Designing a minibinder against a Mesorhizobium AsnC/Lrp ligand binding domain

The target, an AsnC/Lrp transcription regulator ligand binding domain-containing protein: MIQAGKTGLDDFMSISDERPIGCPQTVIVEVTAKSGKLDLLDGMKRRFLNCPQVQQCYHVTGEADFILLINTRDMGEYTSLTRQLFFKEGNVKSFRTCVIMEEVKSVGPIPL

The starting design, an 89-residue minibinder: GSYSSGKFLLSIRIDGEGYEKDNALLFAAYTEIGKNPKKIRKFNEKIENKDLSYEEKRKIYKEVFGVSDEELEALEKRYEEEVEKYENQ

Predicted structure:
Amino acid sequence: MIQAGKTGLDDFMSISDERPIGCPQTVIVEVTAKSGKLDLLDGMKRRFLNCPQVQQCYHVTGEADFILLINTRDMGEYTSLTRQLFFKEGNVKSFRTCVIMEEVKSVGPIPL
Amino acid sequence: GSYSSGKFLLSIRIDGEGYEKDNALLFAAYTEIGKNPKKIRKFNEKIENKDLSYEEKRKIYKEVFGVSDEELEALEKRYEEEVEKYENQ
Repeated sequence: MIQAGKTGLDDFMSISDERPIGCPQTVIVEVTAKSGKLDLLDGMKRRFLNCPQVQQCYHVTGEADFILLINTRDMGEYTSLTRQLFFKEGNVKSFRTCVIMEEVKSVGPIPL
Repeated sequence: GSYSSGKFLLSIRIDGEGYEKDNALLFAAYTEIGKNPKKIRKFNEKIENKDLSYEEKRKIYKEVFGVSDEELEALEKRYEEEVEKYENQ
């Protein structure tokens, strides 16, 4: 097909991809803070709140301090975002990226 | 609350000292998610919930995906290119 052969490379990339260009992806991120000082944690909360790709943010008990739900266009956007979100003045010791394979159950009615 | 159910396909811990190298490896693994689901599952099983260095994770990646050092270096270079694309916006 003439349309399919326009650059060859574009055709090859299209054939090898399972999803459209720029397929969205959602990840769960466990963030561990360097310091538990309240002003530093509040700064982290503000940073996450002001980031549009961070769809949900929970300050949690346990080994991690925050759980984030992050949605980006692709993995390139995600990895660039982590440099700005966690590394630059972020009070972040480490983070763990967990790619969501399947949403088995989402938010439903509150059970009572 | 279903985190304990283990529904994650790929889970890589990244710290401040290994940030760039770990992130490049995560990017390389992500390019395989839709193409090699069995290999991605095997890779994640070998690294999940373990405190592994970048070099240990890199070795596991090469073993599981059957790639050379040169092939993995090319994937890590693509990570650098993708990051620059978004950071120049």

The site combines a target strand, Lys93 to Val99, with a helix, Met75 to Phe87. The binder's first strand pairs with the target strand, while its first and fourth helices meet the target helix. All structures and effects on binding here are computed estimates, not measurements. Every mutation is in the binder, and each step starts from the running best, initially the starting design.

1. Q: Phe27, in the first helix, only grazes target Met75 and Gly76. Is F27W predicted to weaken or strengthen the association? A: Weaken it. Tryptophan lies more fully against both residues, but the binder shifts, suggesting that the larger ring fits only by moving its surroundings.

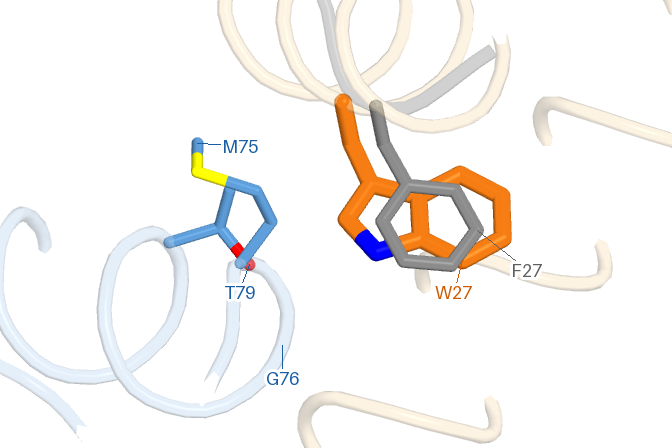
F27W near target Met75, Gly76 and Thr79, with the old side chain gray, the new one orange and target residues blue. Each close-up shows one of several predicted models, with close polar atoms joined by dashes; only those that persist from model to model count as bonds in the text.

2. Q: Strand residue Leu9 makes a backbone hydrogen bond with target Val99 and rests against Met101. How does L9R look for predicted binding? A: Poor; it deteriorates. Arginine meets target Cys98 and lies near Arg96, the binder moves, and its Leu10 and Ile12 lose their backbone pairing. Repulsion between the positive charges may unsettle the strand.

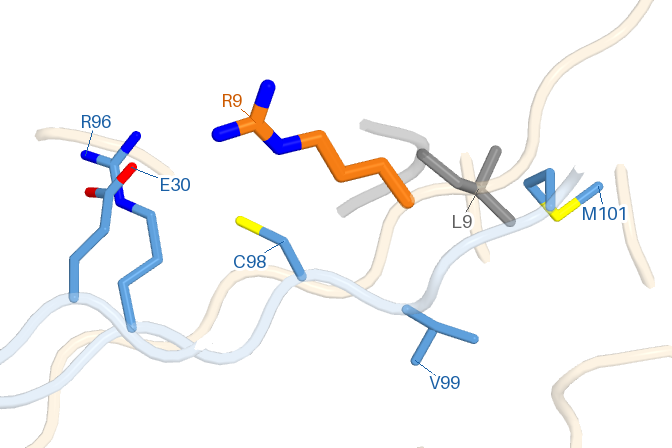
L9R with target Arg96, Cys98, Val99 and Met101.

3. Q: Ile14, further along the strand, meets target Phe95 through both backbone and side chain. Is I14M expected to hurt binding? A: Yes. Methionine reaches target Phe87, Val92 and Lys93 as well, but the binder shifts and its Leu10 and Ile12 again lose their pairing. The extra reach probably cannot repay that loss.

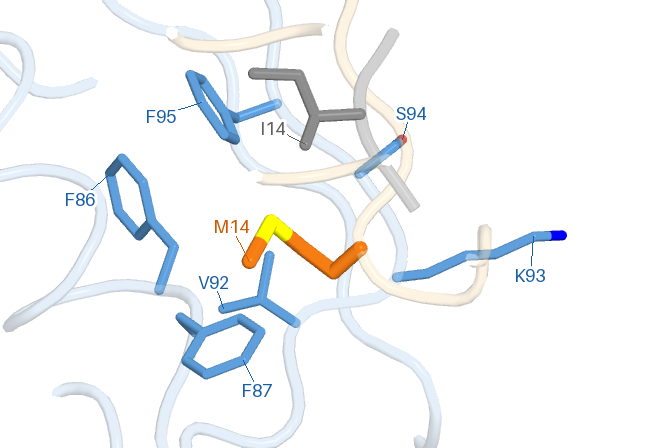
I14M near target Phe87, Val92, Lys93 and Phe95, with the old binder laid onto the new pose.

4. Q: Leu10 and Ile14 pair with target Val99 and Phe95. Tyr19 hydrogen-bonds to the target helix and nestles against Phe87 and Phe95, while Phe27 skims Met75 and Gly76. Do L10V, I14L, Y19E and F27Q together weaken or strengthen the modelled association? A: They weaken it greatly, leaving no reliable placement. A charge replacing tyrosine in nonpolar surroundings is one suspect, though no mutation is isolated.

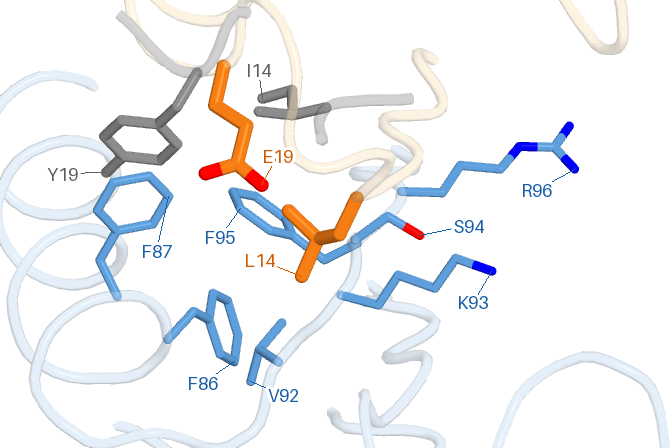
I14L and Y19E, laid onto the earlier pose, near target Phe87, Val92 and Phe95.

5. Q: Asn23 touches target Thr79 and hydrogen-bonds to Thr82. Lys7 brushes target Met101 and Glu102, Glu48 brushes Arg96, and binder Arg41 has no lasting contact. How do K7R, N23E, R41H and E48Y look? A: Very poor; predicted binding falls sharply, and the complex becomes uncertain. Burying a charge at position 23 may be costly, but any of the four could contribute.

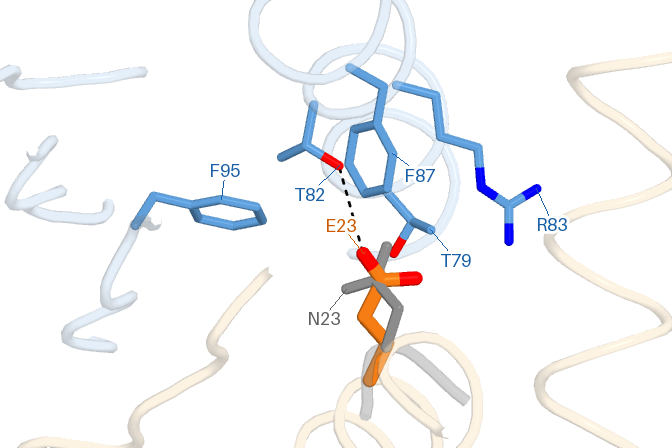
N23E with target Thr79, Thr82, Arg83 and Phe95.

6. Q: Loop residue Glu48 sits just within reach of target Arg96. Does E48T alone hurt predicted binding? A: Yes. Threonine holds no contact, although binder Leu26 gains one with target Tyr78. A weak attraction between opposite charges may have been lost.

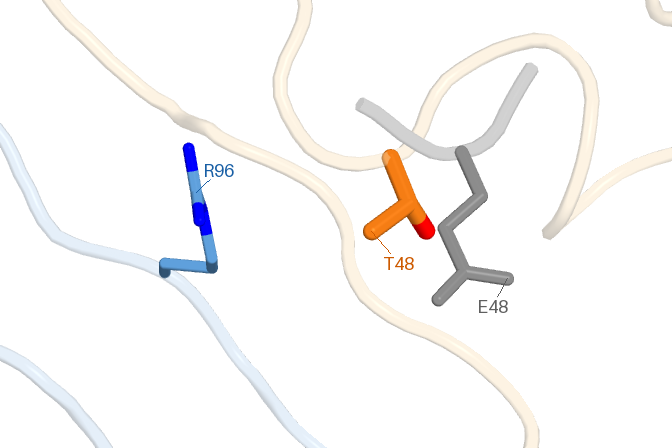
E48T with target Arg96.

7. Q: Arg41, in the second helix, has no regular partner on the target. Is R41A expected to weaken or strengthen the association? A: Strengthen it, and this becomes the running best. Alanine has no partner either, but the binder resettles: its Ser11, Glu20 and Leu26 add contacts with target Arg96, Arg83 and Tyr78, respectively. The benefit seems indirect, and the contacts do not reveal its cause.

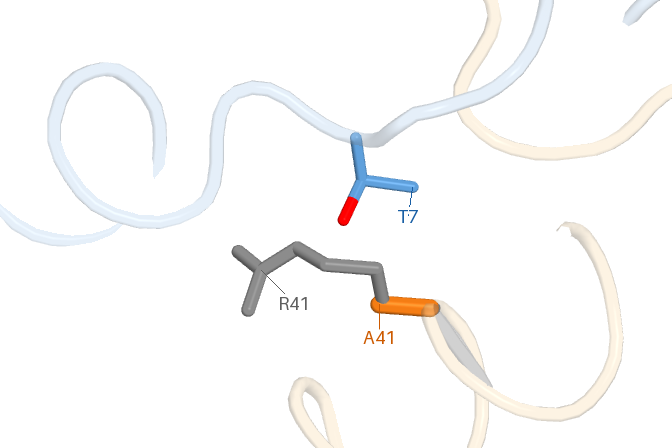
R41A with target Thr7, the old binder laid onto the new pose.

8. Q: Ser11 and Lys50 hydrogen-bond to target Arg96, and Asn23 to Thr82; Gly1 is free of the target. How do G1M, S11W, N23D and K50D look? A: Very poor, with far weaker predicted binding and no dependable arrangement. Bulk on the strand or another acid at position 23 could be responsible.

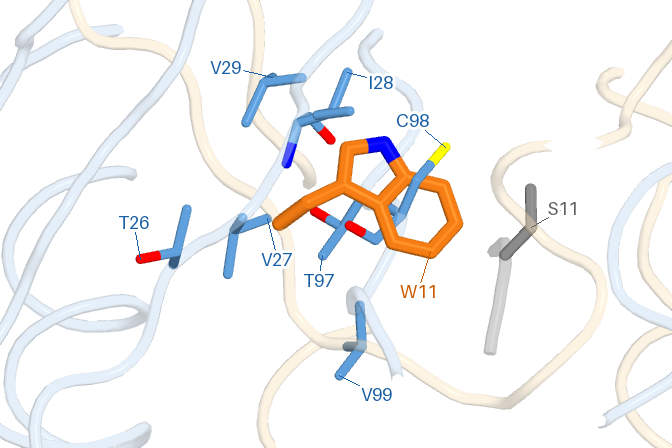
S11W, laid onto the earlier pose, near target Ile28, Thr97, Cys98 and Val99.

9. Q: Leu9 lies along target Val99 and Met101, while Tyr86 hydrogen-bonds to Asp74 and covers Gly76, Glu77 and Ser80. Phe27 grazes target Gly76, and Asp51 has no settled contact. Do L9E, F27M, D51L and Y86S hurt? A: Yes, badly, in the prediction, which finds no convincing pose. Removing nonpolar surface at both ends of the interface is a plausible cause.

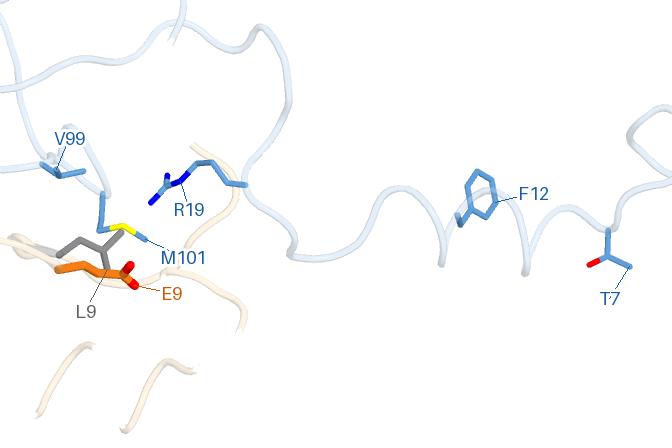
L9E with target Phe12, Arg19, Val99 and Met101.

10. Q: Phe8 leans on target Ile28 and Cys98, Leu10 on Val99, and Leu26 on Met75, Tyr78 and Thr97; Ser2 has no fixed partner. Do S2Y, F8K, L10V and L26V weaken or strengthen the computed association? A: They weaken it severely, and the placement is unreliable. Shrinking or charging several hydrophobic side chains probably strips away too much packing.

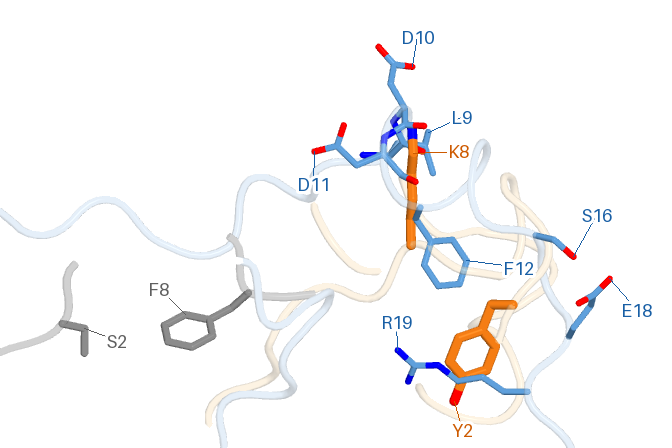
S2Y and F8K, laid onto the earlier pose, near target Leu9, Asp10, Phe12 and Arg19.

11. Q: Gly16, in the loop after the strand, makes a backbone hydrogen bond with target Lys93. How does G16M look? A: Promising: predicted binding improves, and the mutation joins the running best. Methionine keeps that bond and settles against target Phe86, Phe87, Val92, Lys93 and Phe95. It likely fills a largely hydrophobic patch that glycine left vacant. Position 14 reached much of this patch in step 3, but here the strand stays paired.

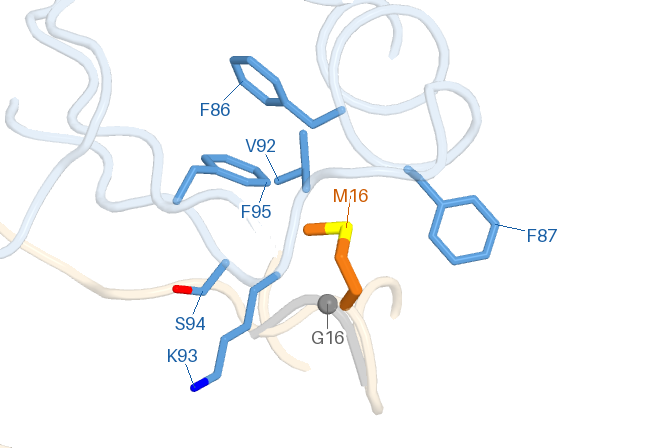
G16M with target Phe86, Phe87, Val92, Lys93 and Phe95.

12. Q: Ser11 hydrogen-bonds to target Arg96. Does S11V hurt binding? A: No, predicted binding is essentially unchanged, and the running best keeps serine. Valine gives up the hydrogen bonding but touches target Cys98, so polar and nonpolar contacts may roughly trade off.

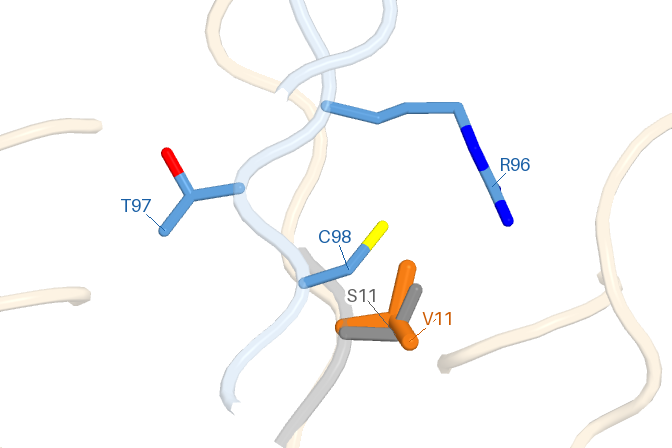
S11V near target Arg96, Thr97 and Cys98, with the old binder laid onto the new pose.

13. Q: Phe8 now touches target Ile28 and Cys98 to Ile100. Leu9 and Leu10 pair with target Val99, and Ile14 with Phe95. Are F8Y, L9Y, L10V and I14V expected to weaken or strengthen the association? A: Weaken it greatly. Val14 retains the contacts with target Phe95, but the other three keep only glancing ones. That end of the strand appears to peel away.

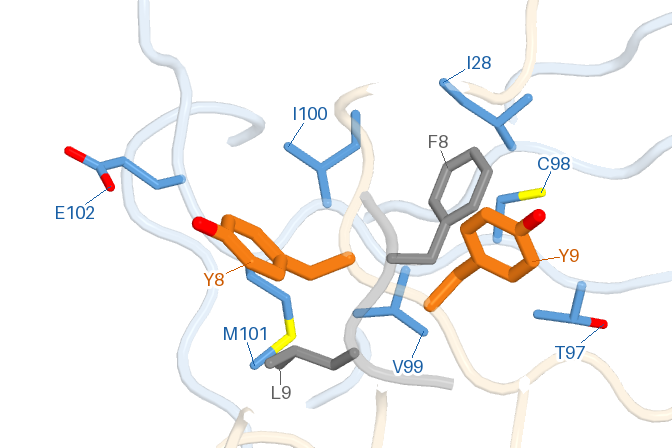
F8Y and L9Y with target Ile28, Cys98, Val99, Ile100 and Met101.

14. Q: Phe8, just before the strand, covers target Ile28, Cys98, Val99 and Ile100. How does F8G alone look? A: Very poor; modelled binding deteriorates steeply. Glycine holds no contact, binder Leu9 loses its backbone bond to target Val99, and binder Phe27 leaves Met75. In this design, the ring presumably steadies the strand's end.

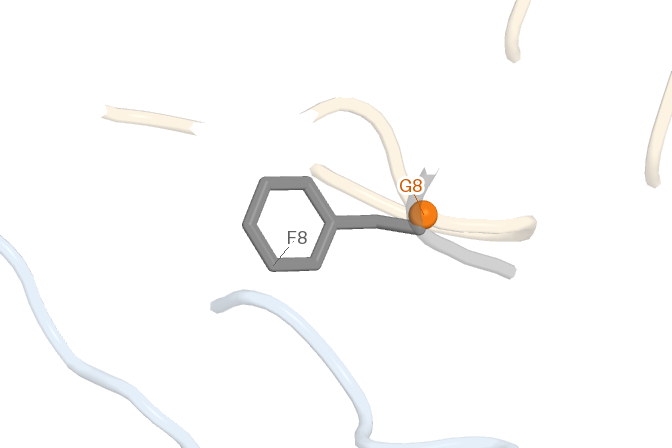
F8G, with the old binder laid onto the new pose and no target residue near enough to draw.

15. Q: Phe8 has those same partners, and Ile12 pairs with target Thr97. Asn23 and fourth-helix Tyr79 both touch target Thr79, with Asn23 also hydrogen-bonding to Thr82. Do F8G, I12F, N23M and Y79H together hurt predicted binding? A: No, they help, and all four enter the running best. Gly8 again has no contact, and Phe12 preserves the pairing. Met23 lies against target Tyr78, Thr79 and Phe95, while His79 adds a hydrogen bond to Thr79. These gains may offset losing the ring, though no single mutation can be credited.

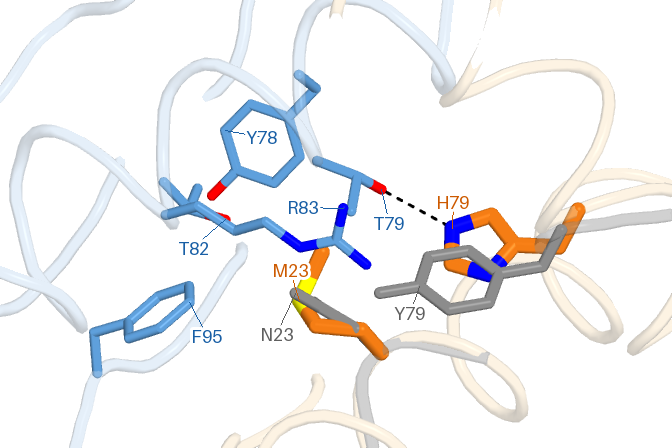
N23M and Y79H with target Tyr78, Thr79, Thr82 and Phe95.

16. Q: Phe12 pairs with target Thr97, and Glu48 skims Arg96. Tyr86 hydrogen-bonds to target Asp74 and covers Gly76 and Glu77, while Glu87 touches Ser80 and forms a salt bridge with Arg83. Do F12L, E48D, Y86L and E87N weaken or strengthen the predicted association? A: They weaken it. Leu12 stays paired and Asp48 gains a salt bridge with target Arg96, but Leu86 keeps only Gly76 and Asn87 scarcely reaches Arg83. Losses along the fourth helix probably outweigh the gain.

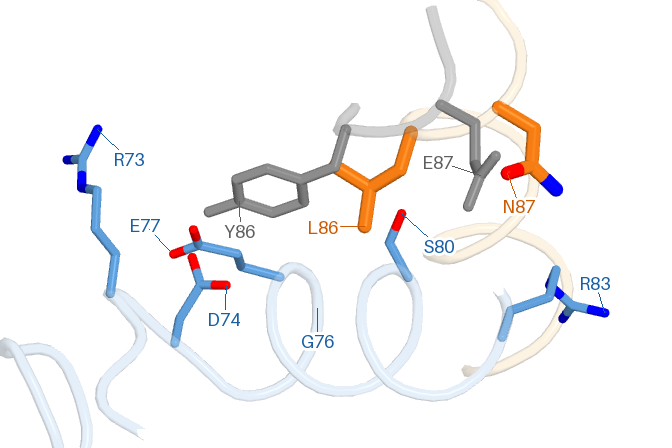
Y86L and E87N with target Asp74, Gly76, Glu77, Ser80 and Arg83.

17. Q: Leu9 touches target Met101, Phe12 pairs with Thr97, and Arg13 rests on Ser94, near Arg96. Glu87 bridges to target Arg83. How do L9T, F12W, R13K and E87S look? A: Very poor, with a large fall in predicted binding. Trp12 stays paired, but the other three make only faint contact, and binder His79 loses its hydrogen bond. Reduced packing and the missing salt bridge may both matter.

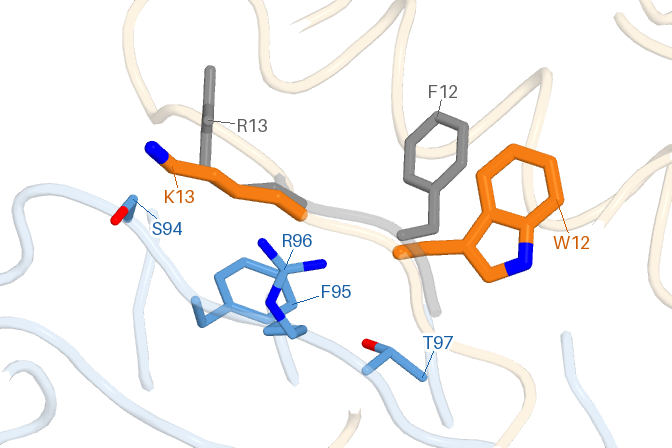
F12W and R13K with target Ser94, Phe95, Arg96 and Thr97.

18. Q: Ile14 still pairs with and leans on target Phe95. Is I14M expected to hurt binding in the present running best? A: Yes, greatly. Methionine keeps those contacts and adds target Thr97, but binder Met16 and Tyr19 lose hydrogen bonds to the backbone of Lys93 and Thr79, respectively. As in step 3, the longer, unbranched chain seems to disturb its neighbours.

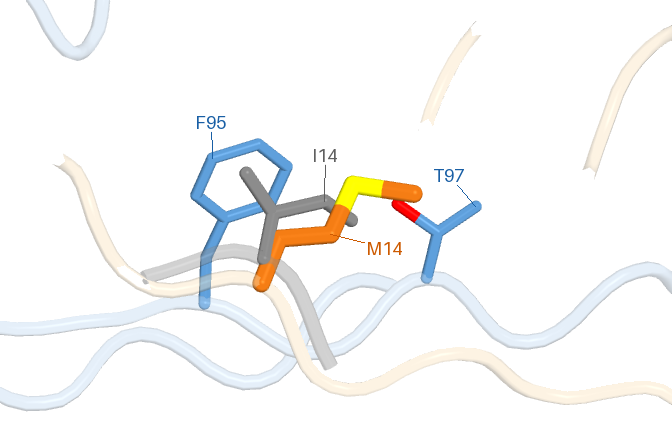
I14M with target Phe95 and Thr97.

The overall best is the design from step 15, carrying F8G, I12F, G16M, N23M, R41A and Y79H. It is predicted to bind far better than the start, with a confidently modelled interface.

Its sequence: GSYSSGKGLLSFRIDMEGYEKDMALLFAAYTEIGKNPKKIAKFNEKIENKDLSYEEKRKIYKEVFGVSDEELEALEKRHEEEVEKYENQ

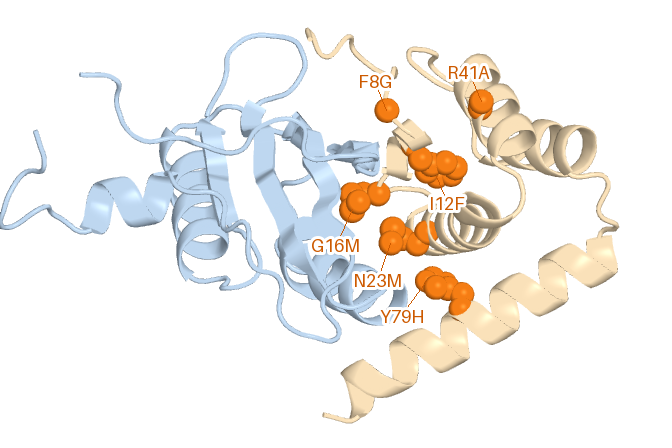
The final complex, with the target pale blue, the binder pale orange and side chains that differ from the start as orange spheres.

What does this target want? The predictions favor a strand whose positions 10, 12 and 14 pair with target Val99, Thr97 and Phe95, with leucine retained at 9 and 10 and isoleucine at 14. Position 11 accepts serine or valine. They favor hydrophobic filling between the target's strand and helix: methionine at 16, beside Tyr19, and, on evidence from a combined step, methionine at 23.

Along the target helix, the favored design keeps Leu26 and Phe27 against Met75, hydrogen-bond partners His79 and Tyr86 for target Thr79 and Asp74, and the acids Glu20 and Glu87 for target Arg83. Away from the contact surface, alanine is preferred to arginine at 41.

The predictions discourage arginine at 9, methionine at 14, tryptophan at 27, threonine at 48 and removing Phe8 without accompanying changes. Acids at 19 or 23 are also suspect, though tried only in combinations. Added contact tends to pay when the surrounding strand pairing and hydrogen bonds survive.